# Mutating a minibinder against an IraD/Gp25-like protein

Our target is an IraD/Gp25-like domain-containing protein from Actinomycetes.

Here is its sequence: MIRHDYAFPLRVDVGAGQVARAPYPEHVNQLVHQLLLTSPGERVNLPTFGCGLRRLVFAPQSDALVATVTMQVQQALATWLADQVHLERVDVLAGSDPSNGLDEGTLLVTVTYTLVETQTLSTLAVQVS

And here is the minibinder we start from: SKERLEWLKRNFEWTIESAEKAIYYSKNEKMSKELRRWLLEALEDSKKYNIEVREEIKEEIKKLQ

Predicted structure:
């Protein structure tokens, strides 16, 4: 049974008689989320897939941390998702700084990207711990 | 495509800028041993990435010719 009114996974677009699919923007958002949360080596069939952010969850908040994480996110997205997303902005907050309102041992990476297919801007906040 | 080539060039330049900032801050800020080790590993990975991106840019240029 296909339902179109509350964005259930099997119904995304109610165009005339087409079979509903998961929304392409939601699918890409999930890929970005998975890429940033996955550490290289976690996927046996894709051992280089991922972004090594878990190693930084205890790093102190600093401009060096921000620059380094930004570099890694840029490289990961360009390597794996360049046909789907174009990165526009990266914001990095470390849980080691209590003013950020995060638990210790967490890293909050917020990415803003252009979805290539639709040319729309999307923002995703990824909590790494 | 032309859009992919333009973005690859822009992201490549931005990645270099990010690496330069990380190196600058590592010399001018106190840095924990763990973050310094991670930065050195990330810079080594960035060398491999930069080589790969240069090859992709060359291939995209060939496709436009």
């Amino acid at each position: 049974m296909i339902r179109h009114d509350y964005a259930f996974p099997l119904r995304v677009d109610v165009g005339a008689g087409q079979v509903a699919r998961a929304p392409y923007p939601e699918h890409v958002n999930q890929l970005v989320h998975q890429l940033l949360l996955t550490s290289p080596g976690e996927r046996v069939n894709l051992p280089t897939f991922g972004c090594g952010l878990r190693r930084l969850v205890f790093a102190p908040q600093s401009d060096a941390l921000v620059a380094t994480v930004t570099m890694q996110v840029q490289q990961a997205l360009a390597t794996w998702l360049a046909d789907q997303v174009h990165l526009e902005r990266v914001d990095v907050l470390a849980g080691s700084d209590p003013s950020n309102g995060l638990d210790e041992g967490t890293l909050l990476v917020t990415v803003t990207y252009t979805l290539v297919e639709t040319q729309t801007l999307s923002t995703l906040a990824v909590q790494v711990s | 495509s032309k859009e992919r080539l333009e973005w690859l060039k822009r992201n490549f330049e931005w990645t270099i800028e990010s690496a330069e900032k990380a190196i600058y801050y590592s010399k001018n800020e106190k840095m924990s041993k763990e973050l310094r080790r991670w930065l050195l590993e990330a810079l080594e990975d960035s060398k491999k990435y930069n080589i790969e991106v240069r090859e992709e840019i060359k291939e995209e240029i060939k496709k436009l010719q």

Every structure and every effect on binding that follows is computed, not measured.

## W38L

We begin in the binder's second helix with W38L, which ranks far worse than the starting design. W38 rests against target R55, L56, T68 and Q72 and hydrogen bonds to the backbone of target G52. With leucine, the binder can't be placed reliably. Leucine has neither the broad ring nor its NH, so both the packing and the bond are probably missed. The start remains our working design.

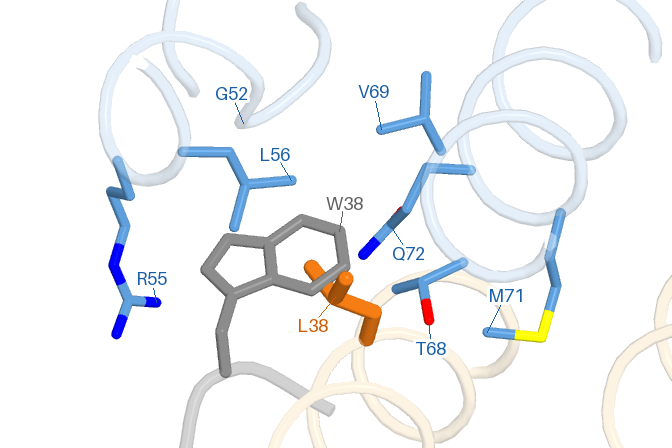
W38L, laid onto the earlier pose, with the old side chain gray, the new one orange and target residues, including G52, R55, L56 and Q72, blue. Here and below, any dashes link polar atoms that lie close in one sampled model; the text goes by what most predictions agree on, which may be fewer bonds.

## S18N and S46N

This step changes a serine in each helix, S18N and S46N, and is predicted to diminish binding. Binder S18 touches target M71 and hydrogen bonds to target Q74, while binder S46 bonds to target Q75. The variant's pose is uncertain. Asparagine may be too bulky this close to the target helix, though we can't separate the mutations. Both serines stay.

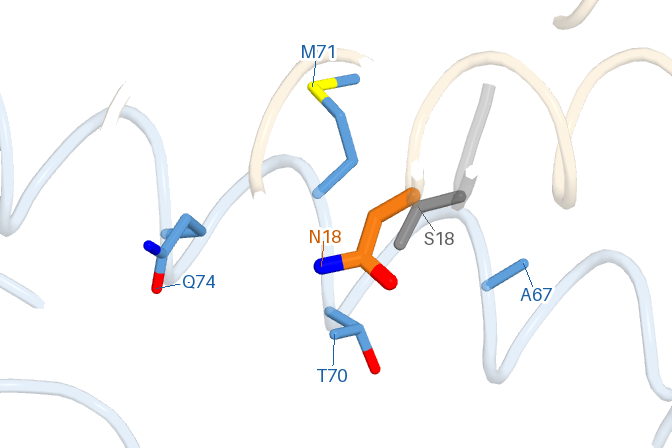
S18N beside target A67, T70, M71 and Q74.

## W14Y

With W14Y, in the first helix, the binder ranks worse than the working design. W14 spreads across target T70, Q74, L87, E88 and R89, and the tyrosine variant gives no dependable pose for comparison. In this arrangement, perhaps, the smaller ring can't cover the same surface. We keep tryptophan.

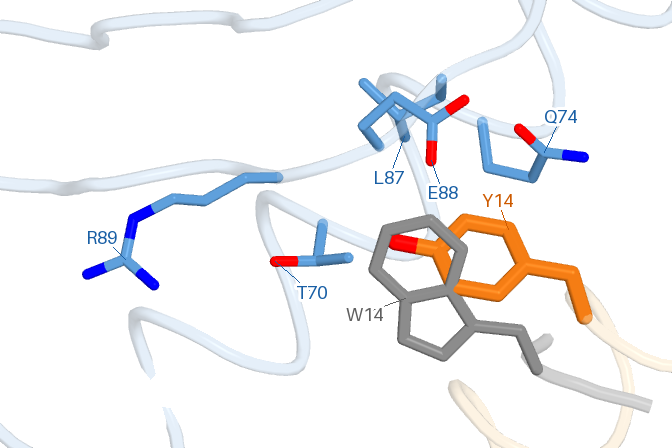
W14Y among target T70, Q74, L87, E88 and R89.

## S46E

Next is S46E, which is predicted to diminish binding sharply. The serine's hydroxyl bonds to target Q75; with glutamate, we can't say where the binder sits. A longer, charged side chain may be hard to accommodate between closely packed helices, and a shortage of room would also fit the asparagine result. Serine remains.

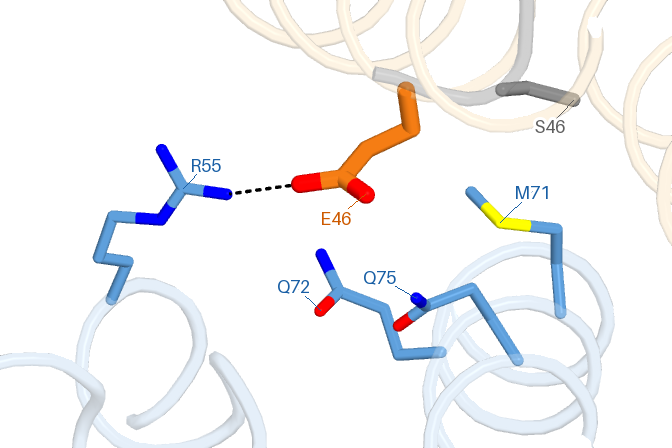
S46E with target R55, M71, Q72 and Q75.

## E3K and E41R

Two charge reversals, E3K and E41R, leave the ranking about where it is. Binder position 3, early in the first helix, has no lasting contact with either side chain. E41, in the second helix, forms a salt bridge with target R55, whereas arginine finds no regular partner. That bridge seems dispensable, as exposed ones often are. Neither mutation is carried forward.

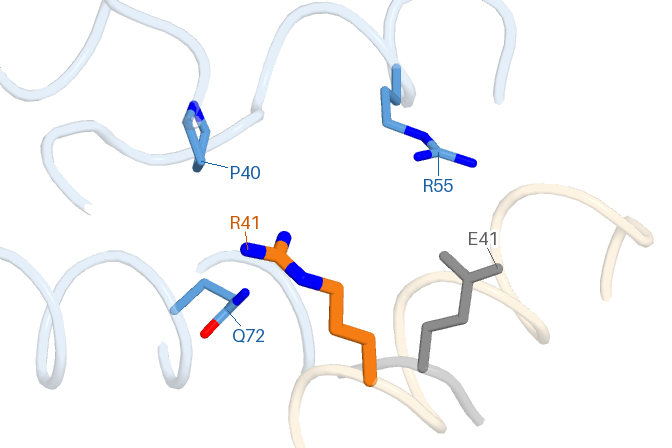
E41R near target P40, R55 and Q72.

## Y25S

Y25S, late in the first helix, ranks worse. The tyrosine lies over target D63 and A64, and the serine variant has no well-defined placement. Serine keeps a hydroxyl but gives up the ring, so the likely loss is reach and packing surface. The working design is unchanged.

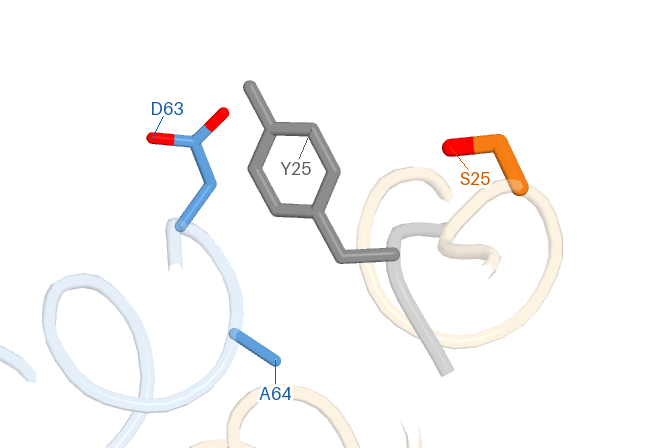
Y25S, laid onto the earlier pose, next to target D63 and A64.

## S18Q

Now S18Q, and the binder ranks far worse. Recall that this serine sits against target M71 and bonds to target Q74. Glutamine can hydrogen bond too, yet no trustworthy pose emerges. Both amides tried here are larger than serine, which suggests crowding, so we leave S18 in place.

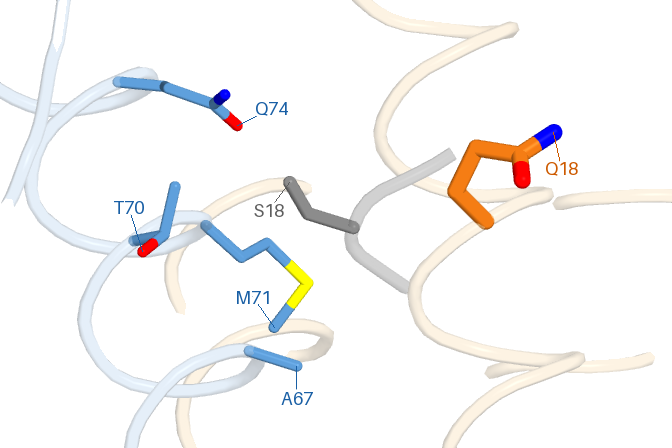
S18Q, laid onto the earlier pose, facing target A67, T70, M71 and Q74.

## N11E and E52K

Together, N11E and E52K are predicted to boost binding greatly. In the first helix, N11 only grazes target Q74 and A78. E11 hydrogen bonds to target Q74 and to H86 on a target strand, and also makes a backbone hydrogen bond with Q74. Glutamate's extra length and its carboxylate, a good acceptor, plausibly suit these donors. Binder position 52, in the second helix, has no persistent contact before or after. That points toward N11E, although no variant isolates it.

The pose also shifts. Binder W7 trades target A78 for V116, and binder F12 settles against target A78 and T79. Meanwhile, binder R10 loses its salt bridge to target E88, and binder W14 leaves target T70. Both mutations enter the working design.

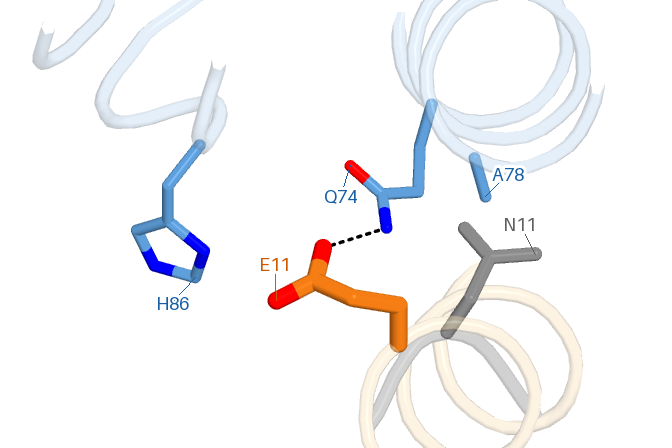
N11E with target Q74, A78 and H86, the old binder laid onto the new pose.

## T15W and N50T

The pair T15W and N50T ranks far worse than our new working design. From the first helix, T15 bonds to target Q74 and leans on Q74 and Q75. From the second, N50 touches and bonds to that same Q75. The variant can't be positioned with any certainty. Tryptophan may be too large, or threonine too short to reach, or both. We take neither.

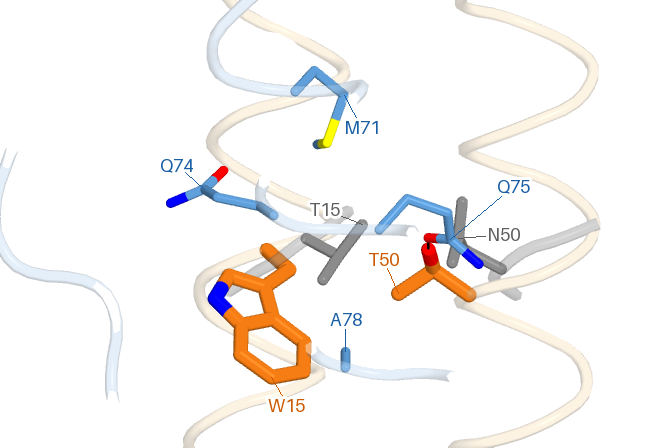
T15W and N50T around target M71, Q74, Q75 and A78.

## Y49H

Y49H, in the second helix, makes little difference to predicted binding. In the current pose, tyrosine merely brushes target Q75 and T79, and histidine makes no consistent contact, so there is apparently little to lose. We stay with tyrosine.

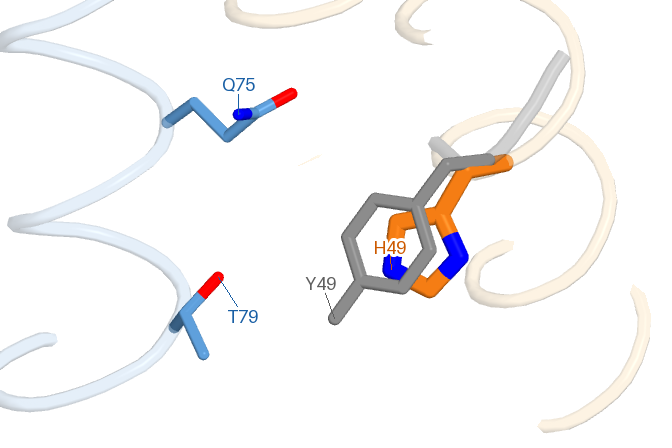
Y49H beside target Q75 and T79.

## E11Y and N50Y

This step, E11Y with N50Y, is predicted to diminish binding severely. It replaces the glutamate bonded to target Q74 and H86 and the asparagine bonded to target Q75, and the resulting pose is unresolved. Rigid rings probably struggle to reproduce that hydrogen bond geometry, though either mutation could be responsible. Both are dropped.

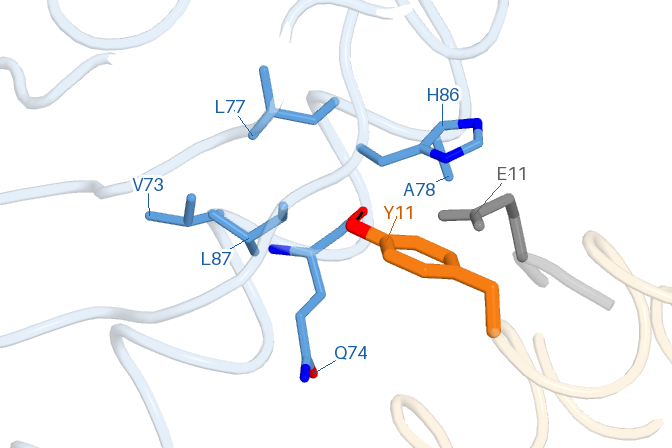
E11Y among target Q74, L77, A78 and H86.

## A22I and E60F

With A22I and E60F, the design ranks far worse. A22, in the first helix, fits against target A67, while binder E60, late in the second, has no stable contact. We get no reliable view of the new contacts. A branched isoleucine might hold the helices apart, but we can't rule out an effect of E60F. The working design stands.

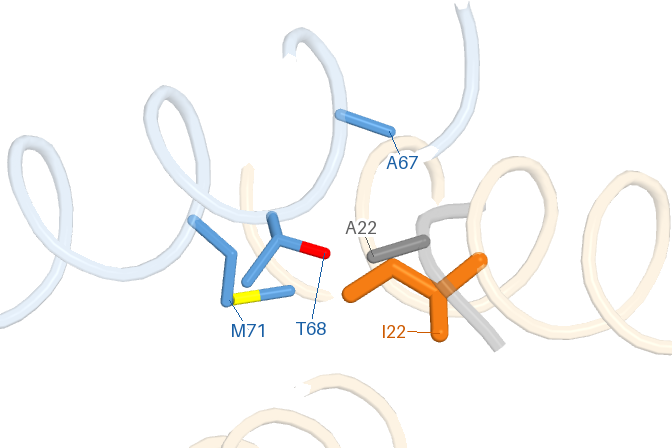
A22I opposite target A67, T68 and M71.

## Y25H and S46Y

Combining Y25H with S46Y is predicted to diminish binding substantially. Binder Y25 now covers target D63, A64 and A67, and binder S46 sits against target M71. The variant finds no convincing pose. Histidine may cover too little, and tyrosine may need too much room. Both readings agree with the earlier single mutations at these positions, and we set the pair aside.

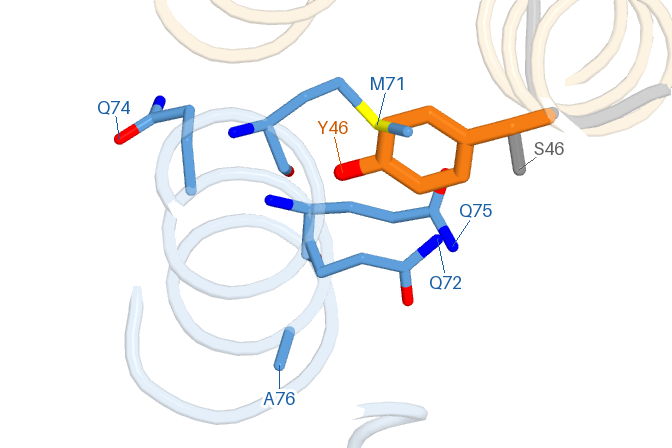
S46Y, laid onto the earlier pose, with target M71, Q72, Q74 and Q75.

## W7E and A19I

W7E and A19I, both in the first helix, rank far worse as a pair. W7 lies against target loop residues A82, D83 and V116, and A19 meets target M71. The new side chains can't be located with confidence. Glutamate removes a large ring and may be repelled by D83, while isoleucine may crowd M71. We can't tell which matters more, and keep neither.

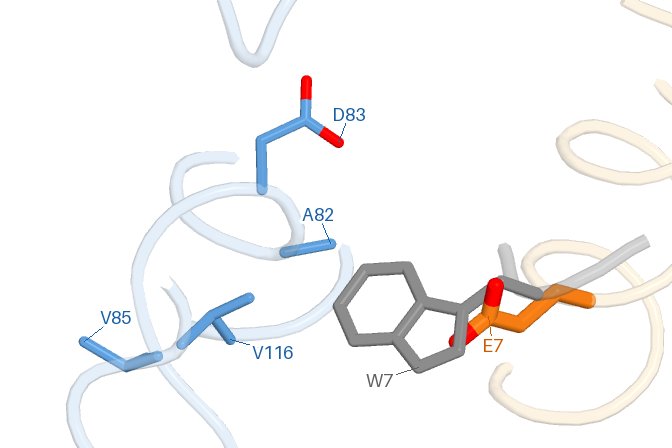
W7E near target A82, D83, V85 and V116.

## W14Y

We return to W14Y, and this time it is predicted to boost binding. In the working design, W14 rests only on target H86; tyrosine reaches both H86 and Q74. Elsewhere, binder F12 lets go of target T79, and binder A19 of target M71.

Why does the same mutation rank worse on the starting design? There, tryptophan has a broad footprint to lose. After N11E and E52K shift the pose, that footprint is gone, and a slimmer ring may fit better beside the target residues that E11 engages. Y14 joins the working design.

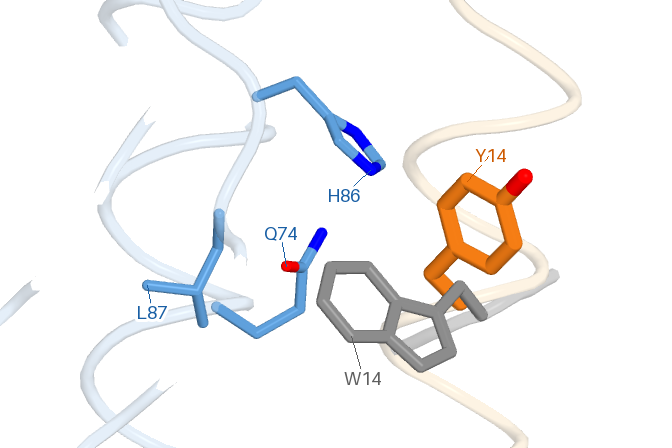
W14Y with target Q74, H86 and L87.

## T15W and E29F

Pairing T15W with E29F gives a design that ranks far worse. Binder T15 nestles against target Q74 and Q75. E29, in the loop between the binder's helices, touches target D63 and A64 and bonds to their backbone, despite sharing D63's negative charge. The variant's placement is unclear. Phenylalanine removes that repulsion but can't hydrogen bond through its side chain. Both variants with T15W fare badly, hinting at limited room, though it is never tested alone. Neither mutation is kept.

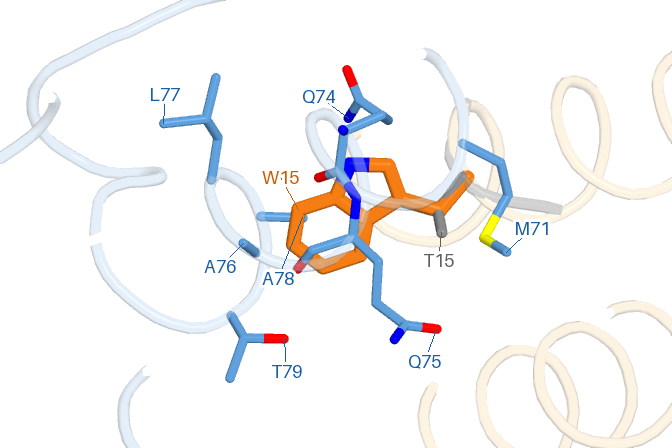
T15W, laid onto the earlier pose, against target M71, Q74, Q75 and A78.

## The design with N11E, W14Y and E52K

The best design overall carries N11E, W14Y and E52K. It ranks far better than the start, and its interface is predicted with confidence.

Here is its sequence: SKERLEWLKREFEYTIESAEKAIYYSKNEKMSKELRRWLLEALEDSKKYNIKVREEIKEEIKKLQ

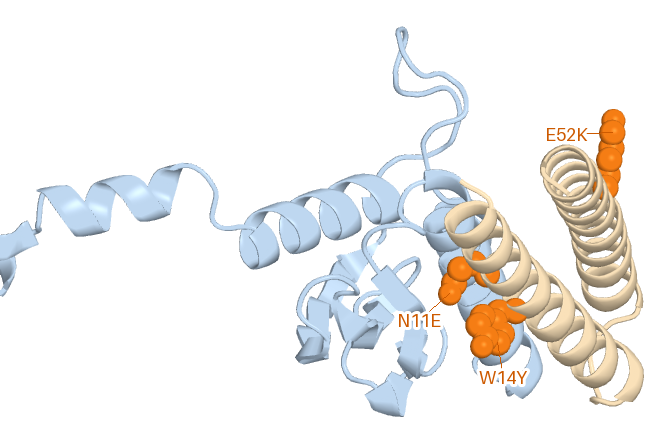
The whole final complex, with the target pale blue, the binder pale orange and the side chains changed by N11E, W14Y and E52K as orange spheres.

So what does this target want? The predictions favor a binder that engages target Q74 and H86, with glutamate at binder position 11 for hydrogen bonds and, in the accompanying pose, tyrosine at 14.

Along the target helix bearing A67, M71 and Q75, they favor compact binder side chains: T15, S18, A22 and S46, with N50 supplying a hydrogen bond. The case is clearest at 18 and 46, where larger residues are tested singly.

Around that center, they favor binder aromatics: W38 on target R55 and L56, Y25 on target D63, A64 and A67, and, less certainly, W7 at target A82 and V116. Binder R4 also keeps a salt bridge to target D83, though its worth is untested, while binder positions 3, 41 and 49 appear tolerant.

What the predictions discourage is adding bulk at the close-fitting center, shrinking the rings at 25 and 38, and probably replacing the hydrogen-bonding side chains at 11, 29 and 50 with aromatics.